The nanobody covered a largely helical surface of the ATP-dependent Clp protease adaptor ClpS from Planctomycetota, where nonpolar side chains lay among glutamates and arginines.

Target sequence: MTQPTATTNPLSIPRSSATTRPVSTPSTSVTKLPPWKVVLHNDAVNEMEHVVESLCRFARLSVPAATRCTMEAHKKGLSMVLATHREHAELVAEQLTSLSLCVTIEAC

Starting binder sequence: EVQLVESGGGLVQPGGSLRLSCAASGRDVSRASFGWFRQAPGKGRELVASINESGSDIYYPDSVEGRFTISRDNAKRMVYLQMNSLRAEDTAVYYCAAFLLPPGRPGELYWGQGTQVTVSS

Here is the predicted structure of the unmutated complex.
């Protein structure tokens, strides 16, 4: 019986394209903006299948990654779904909220 | 378009084993991540195993870890679920699910028709 070997996944840096929004204030002259994170919160209403499907479709996670997020939110109350630029985090959070998931965004 | 066909379900005694197969056809199935879900009567579907596109990342919930093993053979377009030490509570319809991420569009999720697994107590 063959057991698969896990390969290190990229952490904390998404590979998806994100819309970069320039910051116009002088205090942010550094060209690299801090990432924003989308956070999934536990809820008692949504079934696991719905949560996993929603994360796969709109946060673009693989099935194992979406399942880990879902289970972590259930066990610990919250889970980080992804980190990205603010505008993309806002879009993903809006999409997930429209599907009745409880999500917030935060600066990292 | 992706099509998924499960096979290998049946009746088995507690403590027994079954191997489920999922035959995947269609464009880009080698780039899909997969999950096995099950649905017992009166319950929602729950994930019991999942595997990413390369096979390098696999997840099991606690209820089946150590008893179930997911694997994939991209050359044959097959995904497998080996189920050992089966219990009555494993009785359910088992579904293969495939997830694809087309560029610039929301992800696409596809389901098979399901295969019945019955563990008689």
């Amino acid at each position: 019986m063959t057991q698969p070997t896990a390969t290190t996944n990229p952490l904390s840096i998404p590979r998806s394209s994100a819309t970069t929004r320039p910051v116009s204030t002088p205090s942010t002259s550094v060209t690299k903006l801090p990432p924003w994170k989308v956070v999934l919160h536990n809820d008692a209403v949504n079934e696991m299948e719905h949560v996993v499907e929603s994360l796969c479709r709109f946060a673009r996670l693989s099935v194992p990654a979406a399942t880990r997020c879902t289970m972590e939110a259930h066990k610990k109350g919250l889970s980080m779904v992804l980190a990205t630029h603010r505008e993309h985090a806002e879009l993903v959070a809006e999409q997930l909220t429209s599907l009745s998931l409880c999500v917030t965004i935060e600066a990292c | 378009e992706v099509q998924l066909v499960e096979s290998g379900g049946g009746l088995v005694q507690p403590g027994g084993s079954l191997r489920l197969s999922c035959a995947a056809s269609g464009r880009d199935v080698s780039r899909a991540s997969f999950g096995w879900f099950r649905q017992a009567p009166g319950k929602g579907r729950e994930l019991v195993a999942s595997i990413n596109e390369s096979g390098s990342d696999i997840y099991y919930p606690d209820s089946v870890e150590g008893r179930f093993t997911i694997s994939r053979d991209n050359a044959k377009r097959m995904v497998y679920l080996q189920m050992n030490s089966l219990r009555a509570e494993d009785t359910a319809v088992y579904y293969c699910a495939a997830f694809l991420l087309p560029p610039g569009r929301p992800g696409e999720l596809y389901w098979g028709q399901g295969t019945q697994v019955t563990v008689s107590s």

Every structure and every verdict on binding here came from computation, not experiment. Residues were numbered sequentially along each chain, without an antibody numbering scheme. Each variant carried binder mutations made on the best design so far, called the reference, and was compared with it.

## Variant 1: N52→S, G55→L, P102→T

In CDR2, N52 grazed target S62 and P64 and G55 had no stable contact, while the backbone of P102 in CDR3 hydrogen-bonded to target R60. The variant underperformed in silico and was dropped. S52 grazed only P64, L55 found no partner, T102 kept the bond, and binder D57 gained packing against P64. These contacts did not explain the decline.

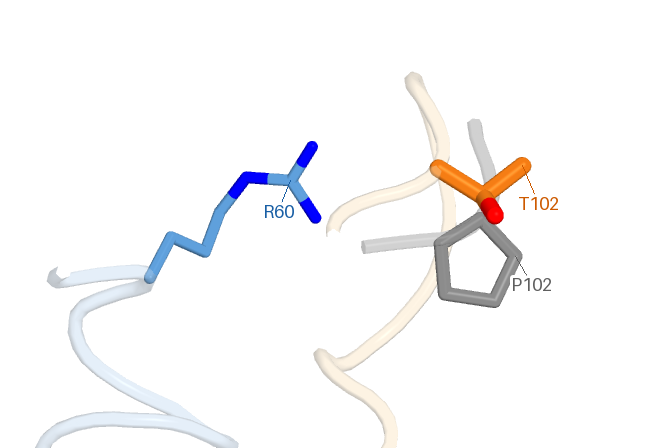
P102→T beside target R60, with the old side chain gray, the new one orange and target residues blue. Throughout, dashed lines are the polar contacts of just the one model drawn; the text counts only contacts that most of the models share.

## Variant 2: G107→A

G107 in CDR3 hydrogen-bonded through its backbone to target R57. The variant was predicted to bind better and became the reference. A107 packed against R57 in place of those bonds, suggesting that the methyl group supplied useful nonpolar contact or restrained the loop.

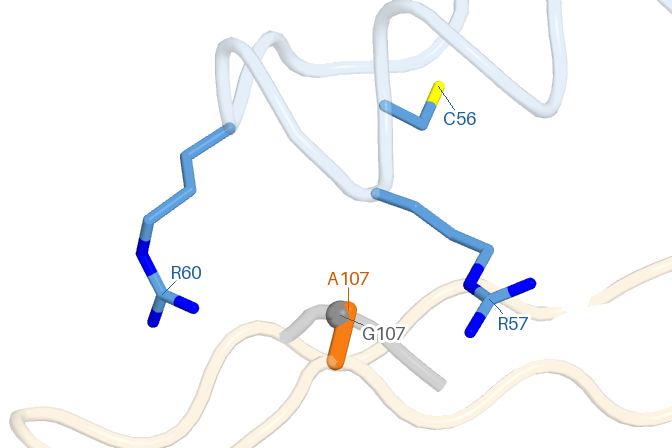
G107→A with target C56, R57 and R60.

## Variant 3: I51→F, L101→M, P106→T

I51 in CDR2 brushed target P64. In CDR3, L101 met target R60 through packing and a backbone hydrogen bond, and P106 touched it lightly. Predicted binding was essentially unchanged, and the reference stayed. M101 added packing against target L61 while the other contacts persisted, without net benefit in this combination.

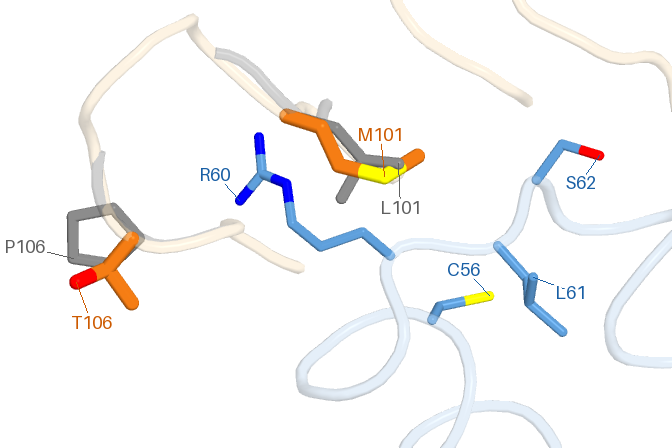
L101→M and P106→T with target C56, R60, L61 and S62.

## Variant 4: S50→D, I58→L, A107→D

In CDR2, S50 lay against target V63 and P64, and I58 grazed target P64 and R68. A107 rested on target R57. The variant was predicted to bind far worse and was discarded. No reliable binding geometry emerged. Burying a charge at position 50 was a plausible cause, though not isolated.

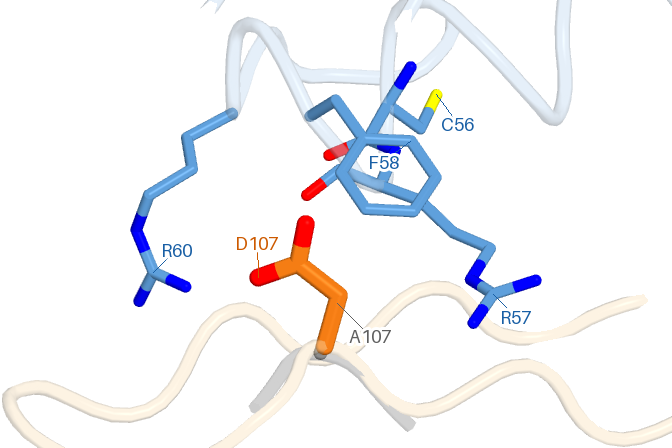
A107→D laid onto the reference pose, with target C56, R57, F58 and R60.

## Variant 5: F34→I, F99→D, R105→Q

F34 in CDR1 skimmed target V63. In CDR3, F99 covered target E53, C56 and R57, and the R105 backbone hydrogen-bonded to target R60. This combination underperformed in silico and was not kept. I34 still skimmed V63, D99 hardly reached C56 and V63, and Q105 disengaged. Binder L101 and P102 each lost a contact with R60. A carboxylate near acidic E53 may have displaced the loop, although the other mutations could have contributed.

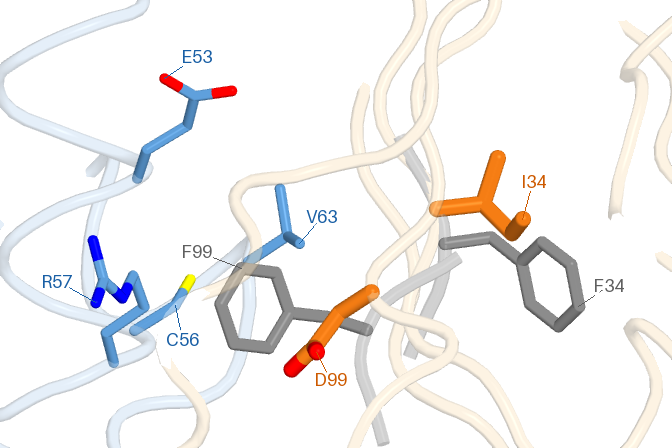
F99→D and F34→I with target E53, C56, R57 and V63.

## Variant 6: S50→I, D57→M, F99→K

S50 contacted target V63 and P64, D57 in CDR2 formed a salt bridge with target R68, and F99 covered target E53, C56 and R57. The variant underperformed severely in silico and was dropped. It could not be placed on ClpS with confidence. Removing the bridging carboxylate and putting a charge at position 99 were both possible causes.

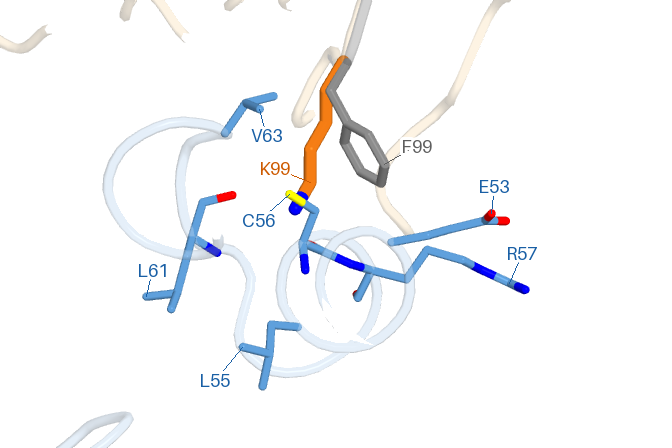
F99→K laid onto the reference pose, with target residues including E53, C56 and R57.

## Variant 7: L109→F

L109 in CDR3 leaned on target E53. Phenylalanine outperformed it in silico and was carried forward. F109 reached both E53 and target C56, so the broader ring probably covered the helix more fully. Backbone hydrogen bonds also changed: binder R45 and A107 gained them with target E49 and R57, respectively, while binder P102 and R105 lost theirs with target R60.

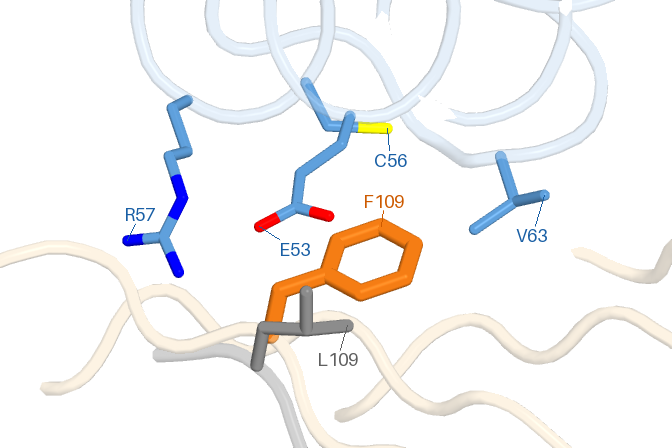
L109→F with target E53, C56, R57 and V63.

## Variant 8: Y59→W

Y59 in CDR2 spanned target P64, T67, R68 and M71. With tryptophan, the nanobody was predicted to bind worse, so tyrosine stayed. W59 traded P64 for target M48. Binder F99 gained target L61, and binder R45 lost its backbone bond to target E49. The larger ring apparently fitted this patch less well.

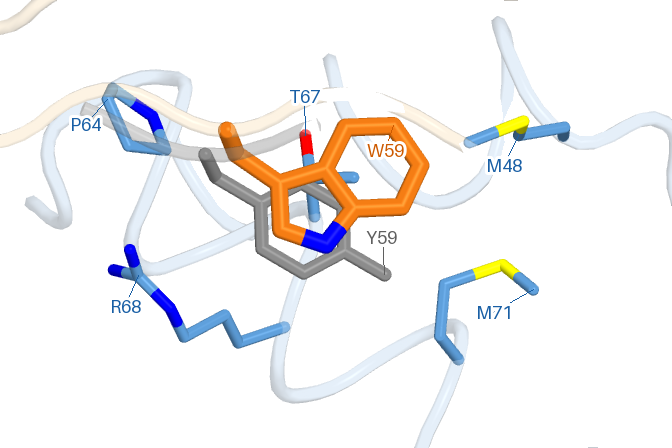
Y59→W with target M48, P64, T67, R68 and M71.

## Variant 9: Y59→N

The same tyrosine, lying across target P64, T67, R68 and M71, was exchanged for a small amide. The variant underperformed in silico and was set aside. N59 packed only against P64 and hydrogen-bonded to its backbone, and binder D57 also reached P64. These gains seemingly could not replace the ring's broad coverage.

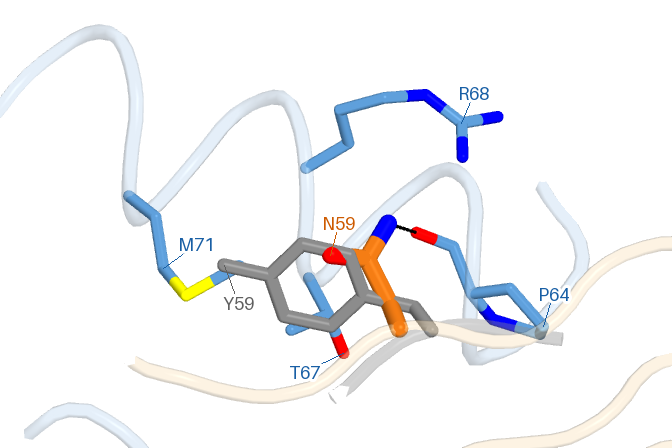
Y59→N with target P64, T67, R68 and M71.

## Variant 10: S33→H

S33 in CDR1 nestled against target S62 and V63 and hydrogen-bonded to the V63 backbone. Predicted binding was far worse, and serine was retained. The nanobody adopted a different pose, with H33 keeping only the V63 packing. The imidazole was probably too bulky to preserve the close hydrogen bond.

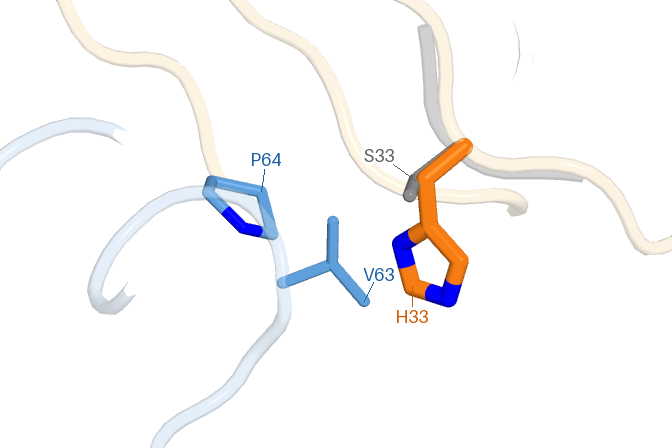
S33→H with target V63 and P64, the old binder laid onto the new pose.

## Variant 11: S50→Y

S50 sat against target V63 and P64. Tyrosine underperformed by a wide margin in silico and was rejected. Y50 touched the same two residues, but the nanobody docked differently, suggesting that the original arrangement had no room for a ring.

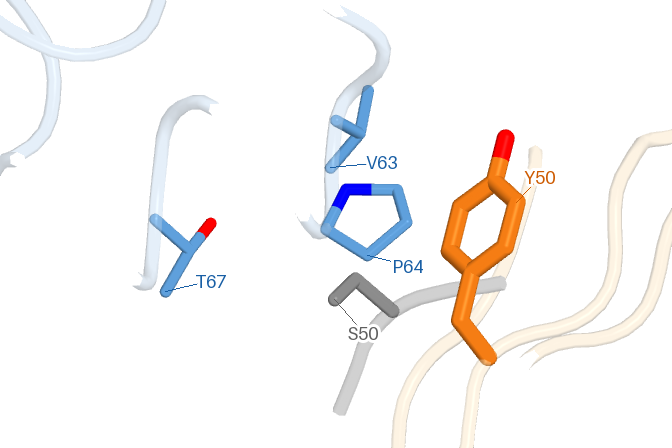
S50→Y with target V63, P64 and T67.

## Variant 12: S50→I, D57→N, F109→I

S50 touched target V63 and P64, D57 paired with target R68, and F109 covered target E53 and C56. The variant roughly matched the reference in silico and did not replace it. In a different pose, I50 added target T67, N57 exchanged the salt bridge for P64 packing, and I109 moved to target E49. New packing may have offset the losses. Isoleucine at position 50 was thus tolerable in at least one setting.

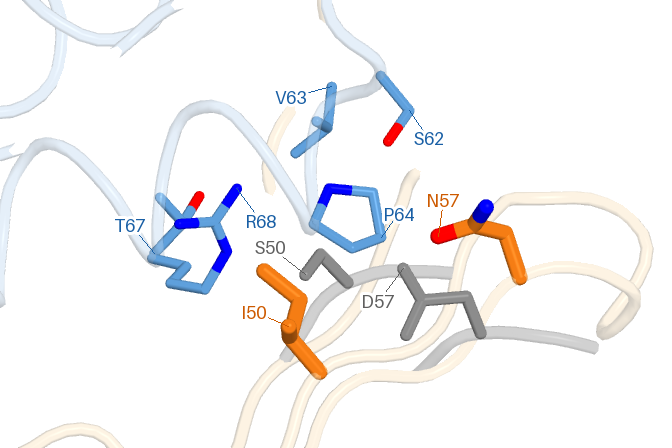
S50→I and D57→N with target S62, V63, P64, T67 and R68.

## Variant 13: S33→N

S33 contacted target S62 and V63, with a hydrogen bond to the latter's backbone. Asparagine was predicted to bind about equally well and was not adopted. N33 preserved all these interactions, which probably explained why it was tolerated where histidine was not. Elsewhere, binder D57 gained a contact, R45 and L101 each lost one, and F99 changed partners.

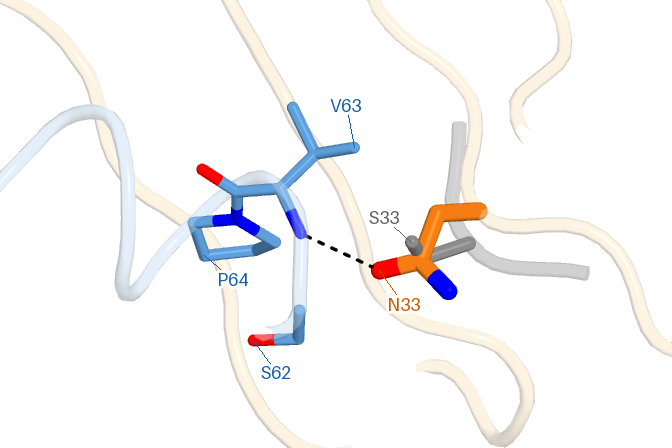
S33→N with target S62, V63 and P64.

## Variant 14: P102→V

P102 had no persistent target contact in the reference. The valine variant outperformed it in silico and became the new reference. V102 only grazed target R57, but the pose shifted. In the binder framework, F37 moved from target E49 to M48, and L47 gained target M71. Binder S50 hydrogen-bonded to target T67, while binder S33 lost its hydrogen bond and its packing against target S62. The benefit was probably indirect, perhaps from relaxing proline's constraint on CDR3.

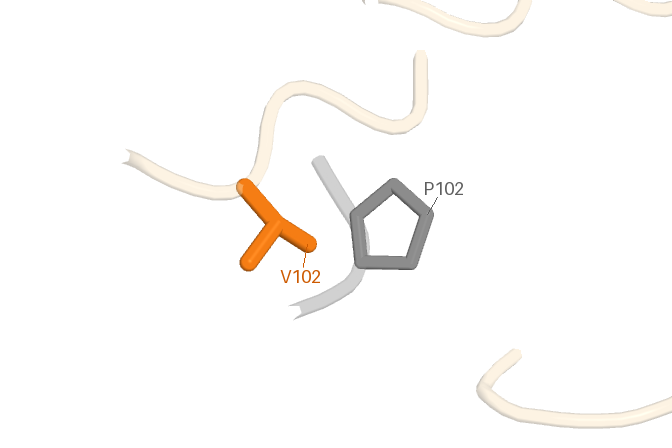
P102→V, with the old binder laid onto the new pose.

## Variant 15: V29→I, N52→D, F99→A

V29 in CDR1 had no stable contact, N52 rested on target P64, and F99 now lay against target V52 and V63. The variant was predicted to bind better, and all three mutations were kept. I29 remained unengaged, D52 stayed on P64, and A99 met target C56. The pose shifted again, reversing the contact changes at binder S33, F37, L47 and S50 seen in variant 14. A small, neutral residue at position 99 may have allowed this reseating, but no mutation was tested alone.

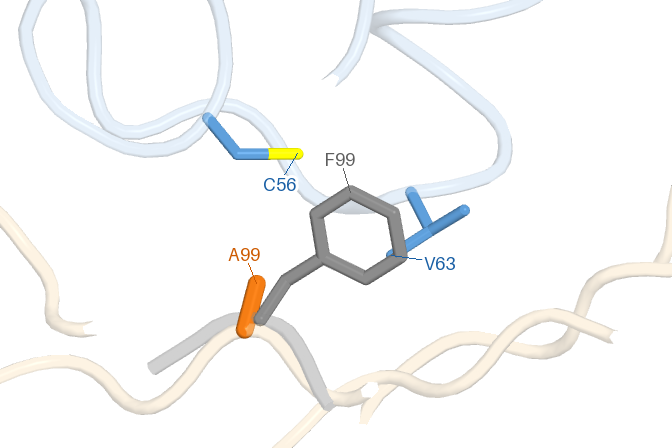
F99→A with target C56 and V63, the old binder laid onto the new pose.

## Variant 16: D52→F, I58→E, A99→L

D52 touched target P64, the I58 backbone hydrogen-bonded to target R68, and A99 contacted target C56. The variant was predicted to bind far worse and was discarded. No dependable pose was obtained, so crowding at positions 52 and 99 and the new charge at 58 remained only candidate explanations.

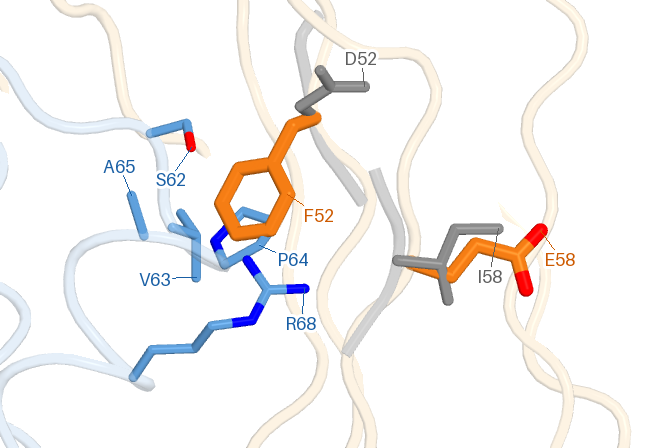
D52→F and I58→E laid onto the reference pose, with target residues including P64 and R68.

## Final design and target preferences

Variant 15 was the best design and was predicted to bind far better than the start, with a confidently modelled interface. It carried V29→I, N52→D, F99→A, P102→V, G107→A and L109→F.

Final sequence: EVQLVESGGGLVQPGGSLRLSCAASGRDISRASFGWFRQAPGKGRELVASIDESGSDIYYPDSVEGRFTISRDNAKRMVYLQMNSLRAEDTAVYYCAAALLVPGRPAEFYWGQGTQVTVSS

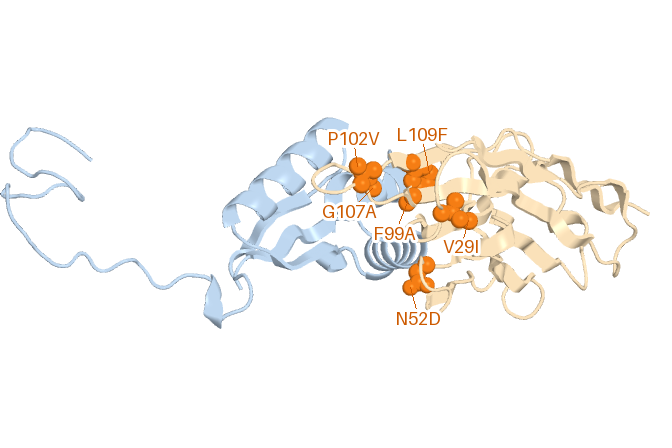
The final complex, with the target pale blue, the binder pale orange and side chains that differ from the start as orange spheres.

Around target V63 to R68, the predictions favored a compact hydrogen-bonding residue at binder position 33, a modest side chain at 50 and tyrosine at 59, with binder D57 pairing with R68. Along target E53 to R60, they favored alanine at 107, phenylalanine at 109 and valine over proline at 102. Alanine at 99 and aspartate at 52 were supported only in combination. Framework F37, R45, L47 and W111 covered the patch around target M48 and E49 but were never varied. The predictions argued against rings at 33 and 50, tryptophan or asparagine at 59 and, less certainly, charges at 50 and 99.